Student: A tryptophan on a helix, among small glycines and alanines, marks this site on the target, a STAS domain-containing protein from Actinomycetes. The binder is a nanobody.

Target: MTIEWNYTVQGRIAVLSVTGYLGPDAVRRFTGAIGWVAARDSGPVILDLTDLRGWSAEGQQAITEAARHLADAGRTLELAAIPADGSLVPTADCPPIPVHADLAAALIAHPAGSRD

Starting binder: QVQLVESGGGLVQTGDSLRLSCAASGRTISDYYMGWFRQAPGKERELVAAILAGDDRTYYADFAKGRFTISRDNAKNMLYLRMSSLKPEDTAVYYCAASDDFWALLKLLSGIYWGQGTQVTVSS

The predicted pose of the binder on its target:
């Protein structure tokens, strides 16, 4: 089981869309995707999970690690469309990871032209 | 263990183009995040360009955008850097690099396999 990913920019906000299953075998690809997105722009990164089927404990850890790497550069990782059965937001040793109901909500939270 | 050998450096003039090559052995380059770094005298080593493992997506430092192109040939196990519109500021030793971890390349951390480097000198 693995993931596929796609990158878009919406109103100067990086959106990383991930589909498939974020299990142990997908962590390396996910880490590469996040690193690649981080290298291309600045500002918040929205992880769009609308079509993600789920994740393992290792997948959740990979998300936490990505948030930590971005926080080191003064940036945030934000999640959109977490599955209805709810994944836990990582705890006290992890930087804040805002969670939005869907991608539209995440984009509304970041009005276009935050640096216009 | 992957072993990397660069070639194609030399003395060129401002405005010239040059292609660097990196021959990999011991492992298949498609298994690695690959990159080119450079180091000018008295300066720190810096990332020039990178390419993802198992993917053709690329990253370029600002100074390289529009002038340099990273590519690879998995069949030949080769990584390339095509440099055009060369400037004296591009004078440096250029290194081929490989890592299992893309963050290592981005932040110049440990766990990077390095080639020996190839000198590029751009005269004014």
């Amino acid at each position: 089981m693995t993931i596929e990913w796609n990158y878009t920019v919406q109103g100067r906000i990086a959106v990383l869309s991930v589909t498939g299953y974020l299990g142990p075998d997908a962590v390396r690809r996910f880490t590469g995707a996040i690193g690649w997105v981080a290298a291309r722009d600045s500002g918040p990164v929205i992880l769009d999970l609308t079509d993600l089927r789920g994740w393992s404990a290792e997948g959740q850890q990979a998300i936490t690690e990505a948030a930590r790497h971005l926080a080191d550069a003064g940036r945030t990782l934000e999640l959109a469309a977490i599955p209805a059965d709810g994944s836990l937001v990582p705890t006290a040793d992890c930087p804040p990871i805002p969670v939005h109901a869907d991608l539209a909500a995440a984009l509304i939270a970041h009005p276009a032209g935050s640096r216009d | 263990q992957v072993q990397l050998v660069e070639s194609g450096g030399g003395l060129v003039q401002t405005g010239d183009s040059l292609r660097l090559s990196c021959a990999a052995s011991g492992r298949t380059i498609s298994d690695y995040y690959m990159g080119w770094f450079r180091q000018a005298p008295g300066k720190e080593r810096e990332l020039v360009a990178a390419i993802l493992a198992g993917d053709d997506r690329t990253y370029y430092a600002d100074f390289a955008k529009g002038r340099f192109t990273i590519s690879r040939d998995n069949a030949k196990n080769m990584l390339y850097l095509r440099m055009s519109s060369l400037k004296p500021e591009d004078t440096a030793v250029y290194y081929c690099a490989a890592s299992d971890d893309f963050w290592a390349l981005l932040k110049l951390l440990s766990g990077i396999y390095w080639g020996q480097g190839t000198q590029v000198t751009v005269s004014s």

How do they meet?

Tutor: Every structure and outcome here is computed, and none is measured. Numbering runs sequentially along each chain, without an antibody scheme. That tryptophan is the target's Trp36, which lies with Trp5 against the binder's CDR2 loop. CDR1 meets target Arg28 and Gly32, while CDR3 covers the same helix and reaches His69 and Asp72 on another.

Student: Does D55M bring about stronger predicted binding than the starting design has?

Tutor: No, predicted binding weakens. The binder's Asp55, in CDR2, only grazes target Trp5, and with methionine no reliable pose emerges. So faint a contact doesn't explain the loss. The starting design remains the running best.

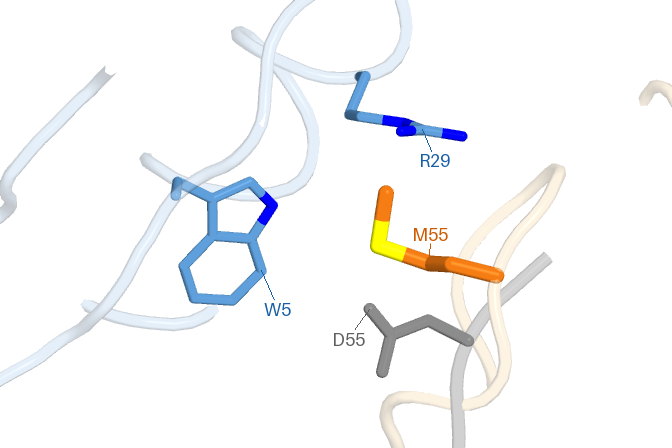
D55M near target Trp5 and Arg29, with the old side chain gray, the new one orange and target residues blue. Throughout, dashed lines are the polar contacts of just the one model drawn; the discussion ignores those that don't recur across predictions.

Student: Do Y33F and F102M together push the predicted affinity up or down?

Tutor: Up. In CDR1, Tyr33 lies against target Gly32 and hydrogen-bonds to the Arg28 backbone; Phe33, lacking the hydroxyl, loses that bond but rests against both residues. In CDR3, Phe102 covers target Gly35 and Trp36, whereas Met102 settles on Thr31 and Gly32. Flexible methionine may follow the helix more closely, though neither edit is tested alone.

Elsewhere, binder Ala53 gains contact with target Arg28, Trp103 reaches target Ala66, and Lys107 bonds to the backbone of target His69, while Leu106 leaves target Ala39. Both edits carry forward.

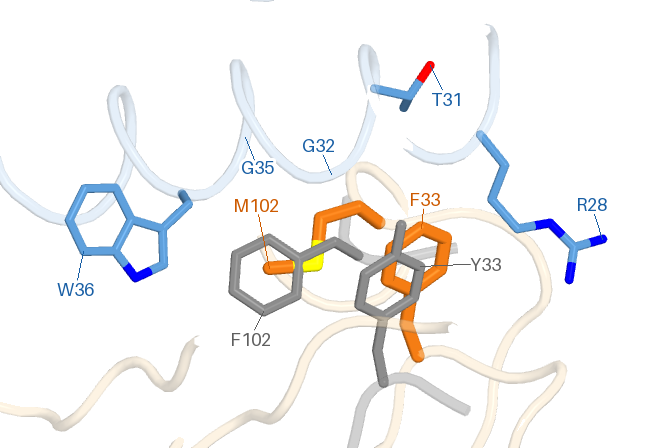
F102M and Y33F with target Arg28, Thr31, Gly32, Gly35 and Trp36.

Student: Would swapping the running best for the Y59F and L106F variant improve our hit?

Tutor: No, a large setback is predicted. Binder Tyr59 in CDR2 touches target Ala39, and Leu106 in CDR3 touches target Gly35; the variant can't be placed with confidence. A ring may be too bulky where leucine approaches the helix, but the missing tyrosine hydroxyl could also matter.

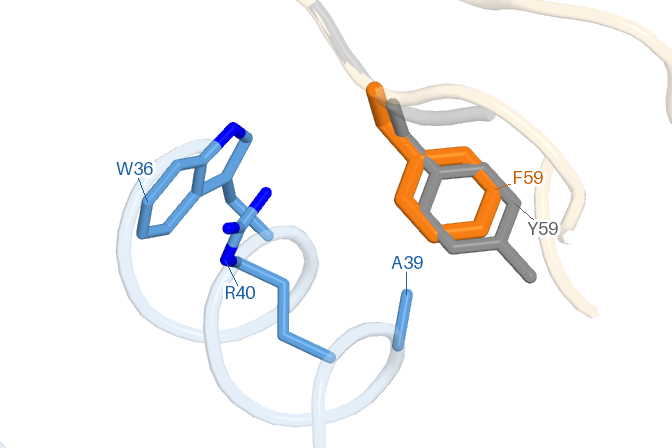
Y59F with target Trp36, Ala39 and Arg40.

Student: Should the variant with F33Y and R57Y bind worse than the running best?

Tutor: Yes, it is expected to bind far worse. Binder Phe33 contacts target Arg28 and Gly32, and Arg57 in CDR2 lies against target Trp5 and Trp36. No dependable pose survives the edits. Arginine's flat, charged end suits aromatic faces, so its loss may hurt, but the restored Tyr33 could share the blame.

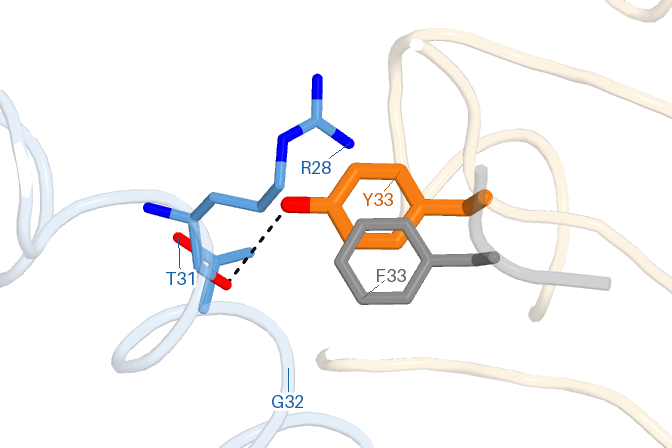
F33Y beside target Arg28, Thr31 and Gly32.

Student: Is the D55S variant predicted to bind more strongly?

Tutor: No, it appears to bind far more weakly. Binder Asp55 just brushes target Trp5, yet small, polar serine leaves the pose uncertain, as larger methionine does. Both remove a negative charge, so the carboxylate may matter more than its contacts suggest.

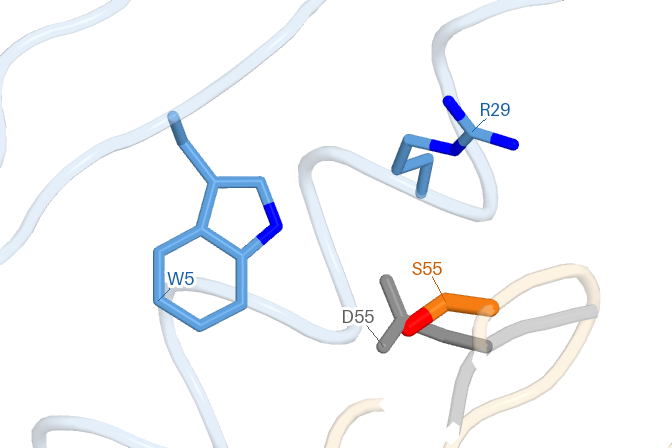
D55S near target Trp5 and Arg29.

Student: Do D31W and L52I bring about stronger binding?

Tutor: No, computed binding weakens sharply. Binder Asp31 in CDR1 has a backbone hydrogen bond with target Arg28, and Leu52 in CDR2 nestles against target Gly32 and Trp36. The variant has no trustworthy pose. Either tryptophan's bulk or isoleucine's different branching could be responsible.

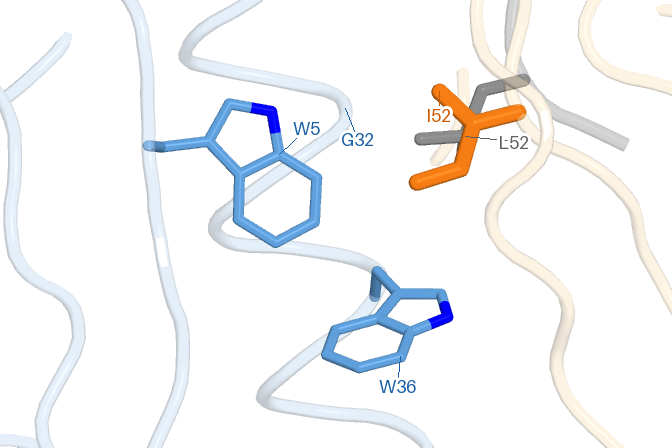
L52I with target Trp5, Gly32 and Trp36.

Student: Does R57I push the modelled affinity up or down?

Tutor: Down, a long way. Binder Arg57 spans target Trp5 and Trp36, and with isoleucine the complex is unresolved. Being hydrophobic is apparently not enough here: a short, branched side chain probably lacks the reach and flat surface these rings favor.

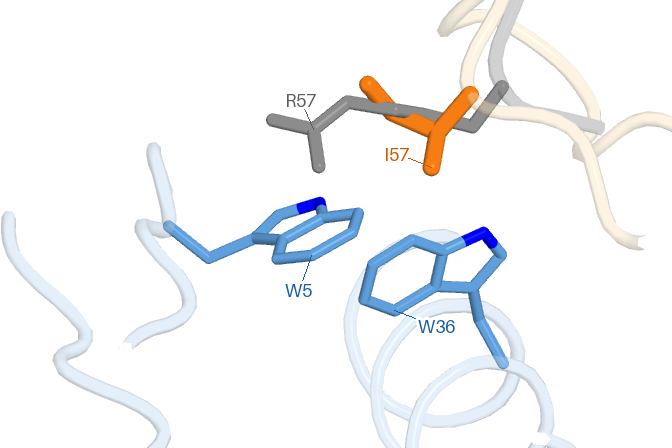
R57I beside target Trp5 and Trp36.

Student: Would taking L52I alone improve on the running best?

Tutor: No, it is a large predicted setback. Binder Leu52's fit against target Gly32 and Trp36 gives way to no convincing arrangement. Isoleucine has the same size but branches nearer the backbone, which suggests that shape matters closely here.

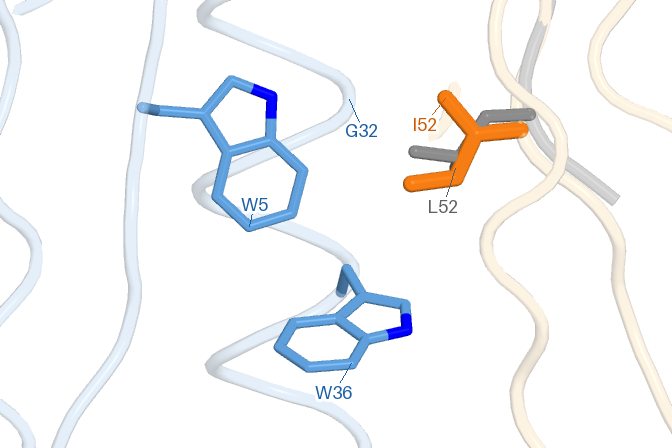
L52I near target Trp5, Gly32 and Trp36.

Student: Should we expect worse binding from Y32I with R57W?

Tutor: Yes, the prediction is far worse. Binder Tyr32 in CDR1 has no lasting contact with the target, while Arg57 leans on the target's two tryptophans. The variant's placement is unreliable. Another tryptophan might crowd that pair, or Tyr32 might support its own loop.

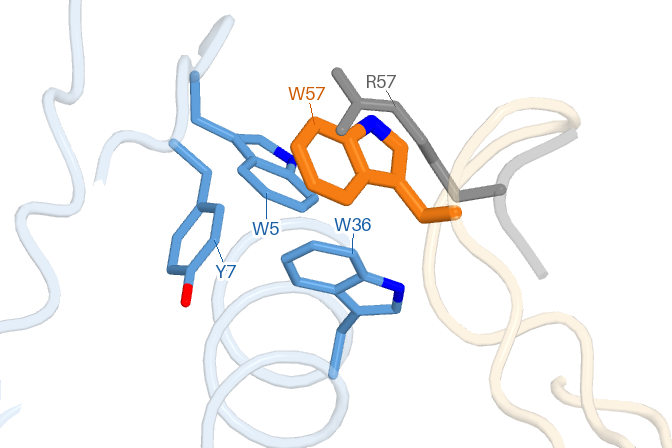
R57W with target Trp5, Tyr7 and Trp36.

Student: Is the variant with L52T and T58V predicted to bind more strongly?

Tutor: No, it appears far weaker. In CDR2, Leu52 meets target Gly32 and Trp36, and Thr58 has a backbone hydrogen bond with that tryptophan. Neither replacement can be confidently positioned. Threonine offers less nonpolar surface than leucine, a plausible cost, although valine's part isn't separated.

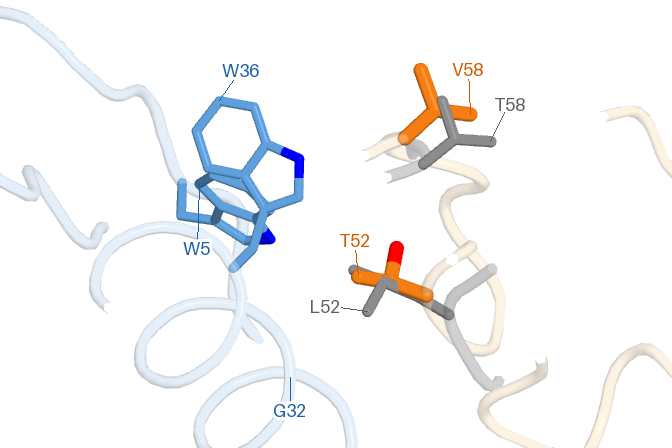
L52T and T58V with target Trp5, Gly32 and Trp36.

Student: Do G54K and R57Y bring about stronger binding?

Tutor: No, predicted binding falls steeply. Binder Gly54 in CDR2 skims target Arg29, Arg57 rests on target Trp5 and Trp36, and the variant finds no clear pose. Lysine might be repelled by Arg29, but Tyr57 appears in another losing pair too, so the cause stays open.

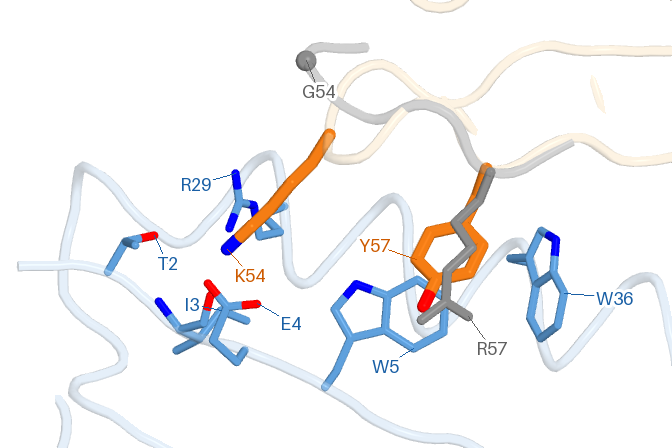
R57Y and G54K, laid onto the earlier design's pose, near target Trp5, Arg29 and Trp36.

Student: In your opinion, do R57P and D100L move affinity up or down?

Tutor: Far down, in the prediction. Binder Arg57 contacts the target's tryptophan pair, while Asp100 in CDR3 only lightly touches target Arg28. Afterwards the binding geometry is uncertain. Proline may distort CDR2, and leucine removes a negative charge near that target arginine.

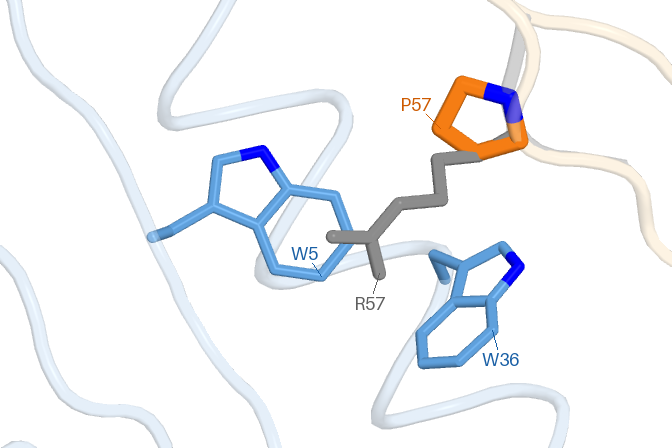
R57P, laid onto the earlier design's pose, beside target Trp5 and Trp36.

Student: Would switching to F33Y with R57A improve our hit?

Tutor: No, a large setback is expected. Binder Phe33 sits against target Arg28 and Gly32, and Arg57 against target Trp5 and Trp36; no credible pose replaces that arrangement. Alanine is probably too short to cover the rings, though the added hydroxyl on residue 33 may contribute.

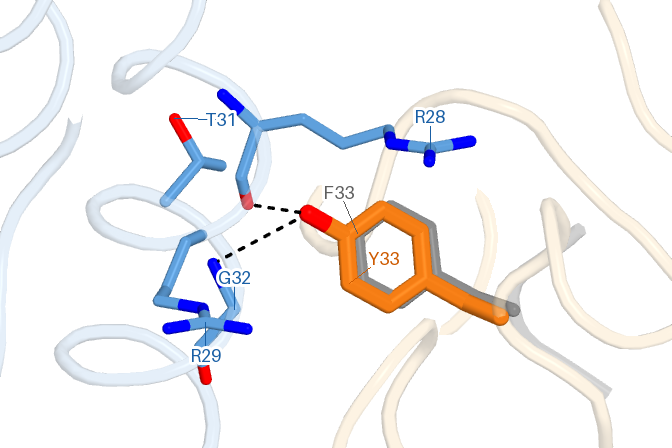
F33Y with target Arg28, Arg29, Thr31 and Gly32.

Student: Should the G54F variant bind worse than the running best?

Tutor: No, it is predicted to bind far better. Where binder Gly54 hardly reaches target Arg29, Phe54 lies against both Arg28 and Arg29. An aromatic ring can cover an arginine's long stem and attract its positive charge, which probably explains the gain from this single edit.

Binder Asp100 also gains a backbone hydrogen bond with target Arg28, and Trp103 reaches target Thr31, while binder Phe33 and Ala53 lose their packing against Arg28. G54F carries forward.

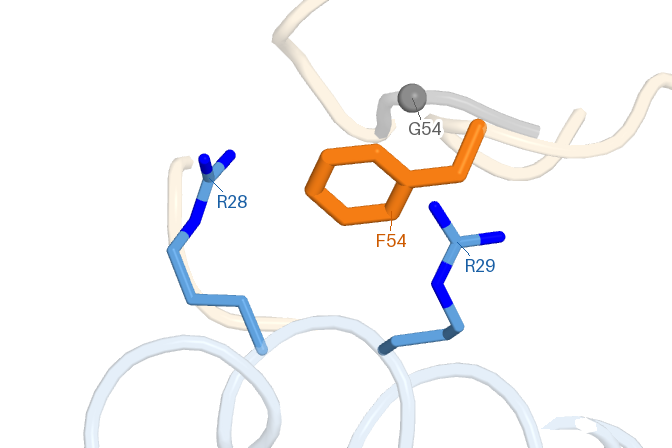
G54F beside target Arg28 and Arg29.

Student: Is the variant with F33W and L52K predicted to bind more strongly?

Tutor: No, it appears far weaker, and its pose differs. Binder Phe33 touches target Gly32, whereas Trp33 meets the target's Ala104. Leu52 contacts target Trp5, Gly32 and Trp36, whereas Lys52 has no consistent partner. Extra bulk against the helix, or a charge in a nonpolar patch, may dislodge the binder.

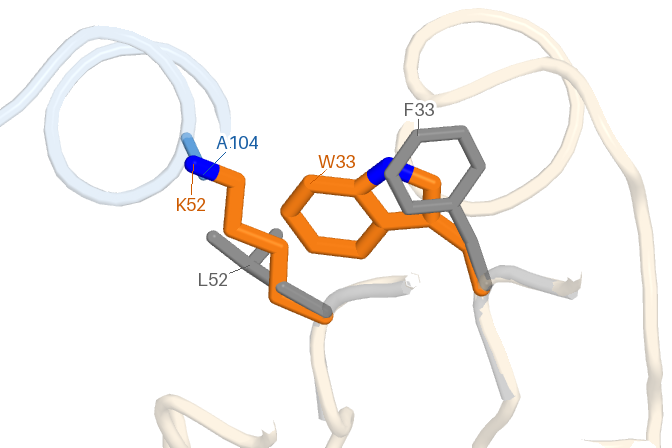
L52K and F33W with target Ala104, the old binder laid onto the new pose.

Student: Do F33H and R57F push the computed affinity up or down?

Tutor: Up. Binder His33 trades phenylalanine's contact with target Gly32 for packing against Arg28 and a hydrogen bond to its backbone. Phe57 keeps arginine's partners, target Trp5 and Trp36. Histidine offers a compact hydrogen-bond donor, and a phenyl ring plausibly suits the tryptophans, but this round can't divide the credit.

Binder Asp55 now lies against target Trp5 and hydrogen-bonds to it, and Met102 gains a backbone bond with target Thr31. Binder Leu52 leaves Trp5, and Asp100 loses its backbone bond with target Arg28. Both edits carry forward.

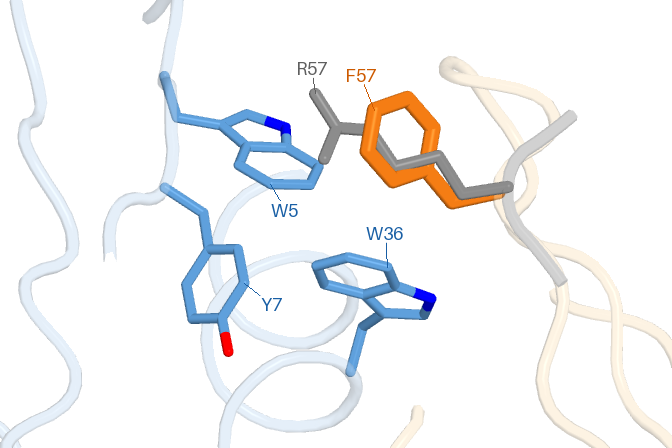
R57F with target Trp5, Tyr7 and Trp36.

Student: Would adding H33W and D101N improve the running best?

Tutor: No, the prediction is a large setback. Binder His33 touches and bonds to target Arg28, while Asp101 in CDR3 scarcely meets target Thr31. The variant can't be reliably placed. Both pairs containing Trp33 fare badly, hinting at limited room, though neither isolates it.

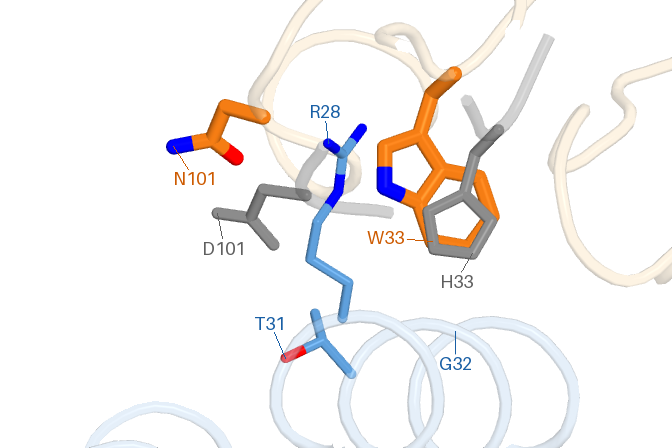
H33W and D101N near target Arg28, Thr31 and Gly32.

Student: Should L52F make binding worse?

Tutor: Yes, modelled binding is far worse. Binder Leu52 fits against target Gly32 and Trp36, and phenylalanine leaves the pose in doubt. With isoleucine also losing, this space seems to favor both leucine's size and its shape.

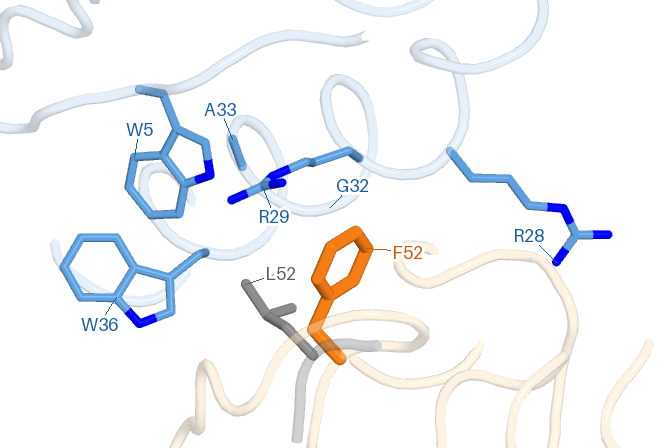
L52F amid target Trp5, Gly32, Ala33 and Trp36.

Student: Which design comes out best overall?

Tutor: The one carrying Y33H, G54F, R57F and F102M relative to the start. It is predicted to bind far better than the starting design, with a confidently modelled interface.

Final binder: QVQLVESGGGLVQTGDSLRLSCAASGRTISDYHMGWFRQAPGKERELVAAILAFDDFTYYADFAKGRFTISRDNAKNMLYLRMSSLKPEDTAVYYCAASDDMWALLKLLSGIYWGQGTQVTVSS

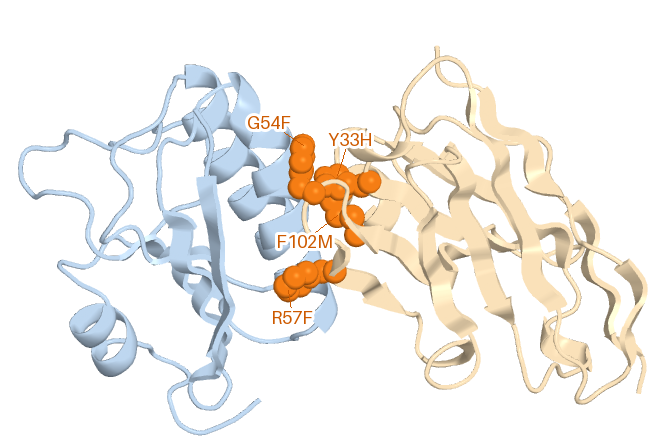
The whole final complex, with the target pale blue, the binder pale orange and side chains that differ from the start as orange spheres.

Student: What does this target want from a binder?

Tutor: The predictions favor a closely fitted CDR2: phenylalanine at 54 against target Arg28 and Arg29, leucine at 52 against Gly32 and Trp36, and aspartate at 55 bonding to Trp5. Phenylalanine at binder position 57, against both tryptophans, is favored together with histidine at 33, which bonds to the target's Arg28 backbone.

Around these, binder Asp31 and Thr58 supply backbone hydrogen bonds, and Asp100 and Lys107 form salt bridges with target Arg28 and Asp72 respectively. Binder Tyr59, Met102, Trp103 and Leu106 lay largely nonpolar surface along the helix from target Thr31 to Ala39. None of these supporting positions is tested alone.

The predictions argue against reshaping the binder's Leu52, removing Asp55's charge or putting isoleucine at 57. Less certainly, because the evidence comes from paired edits, they also disfavor tryptophan at 33 and tyrosine, tryptophan, proline or alanine at 57.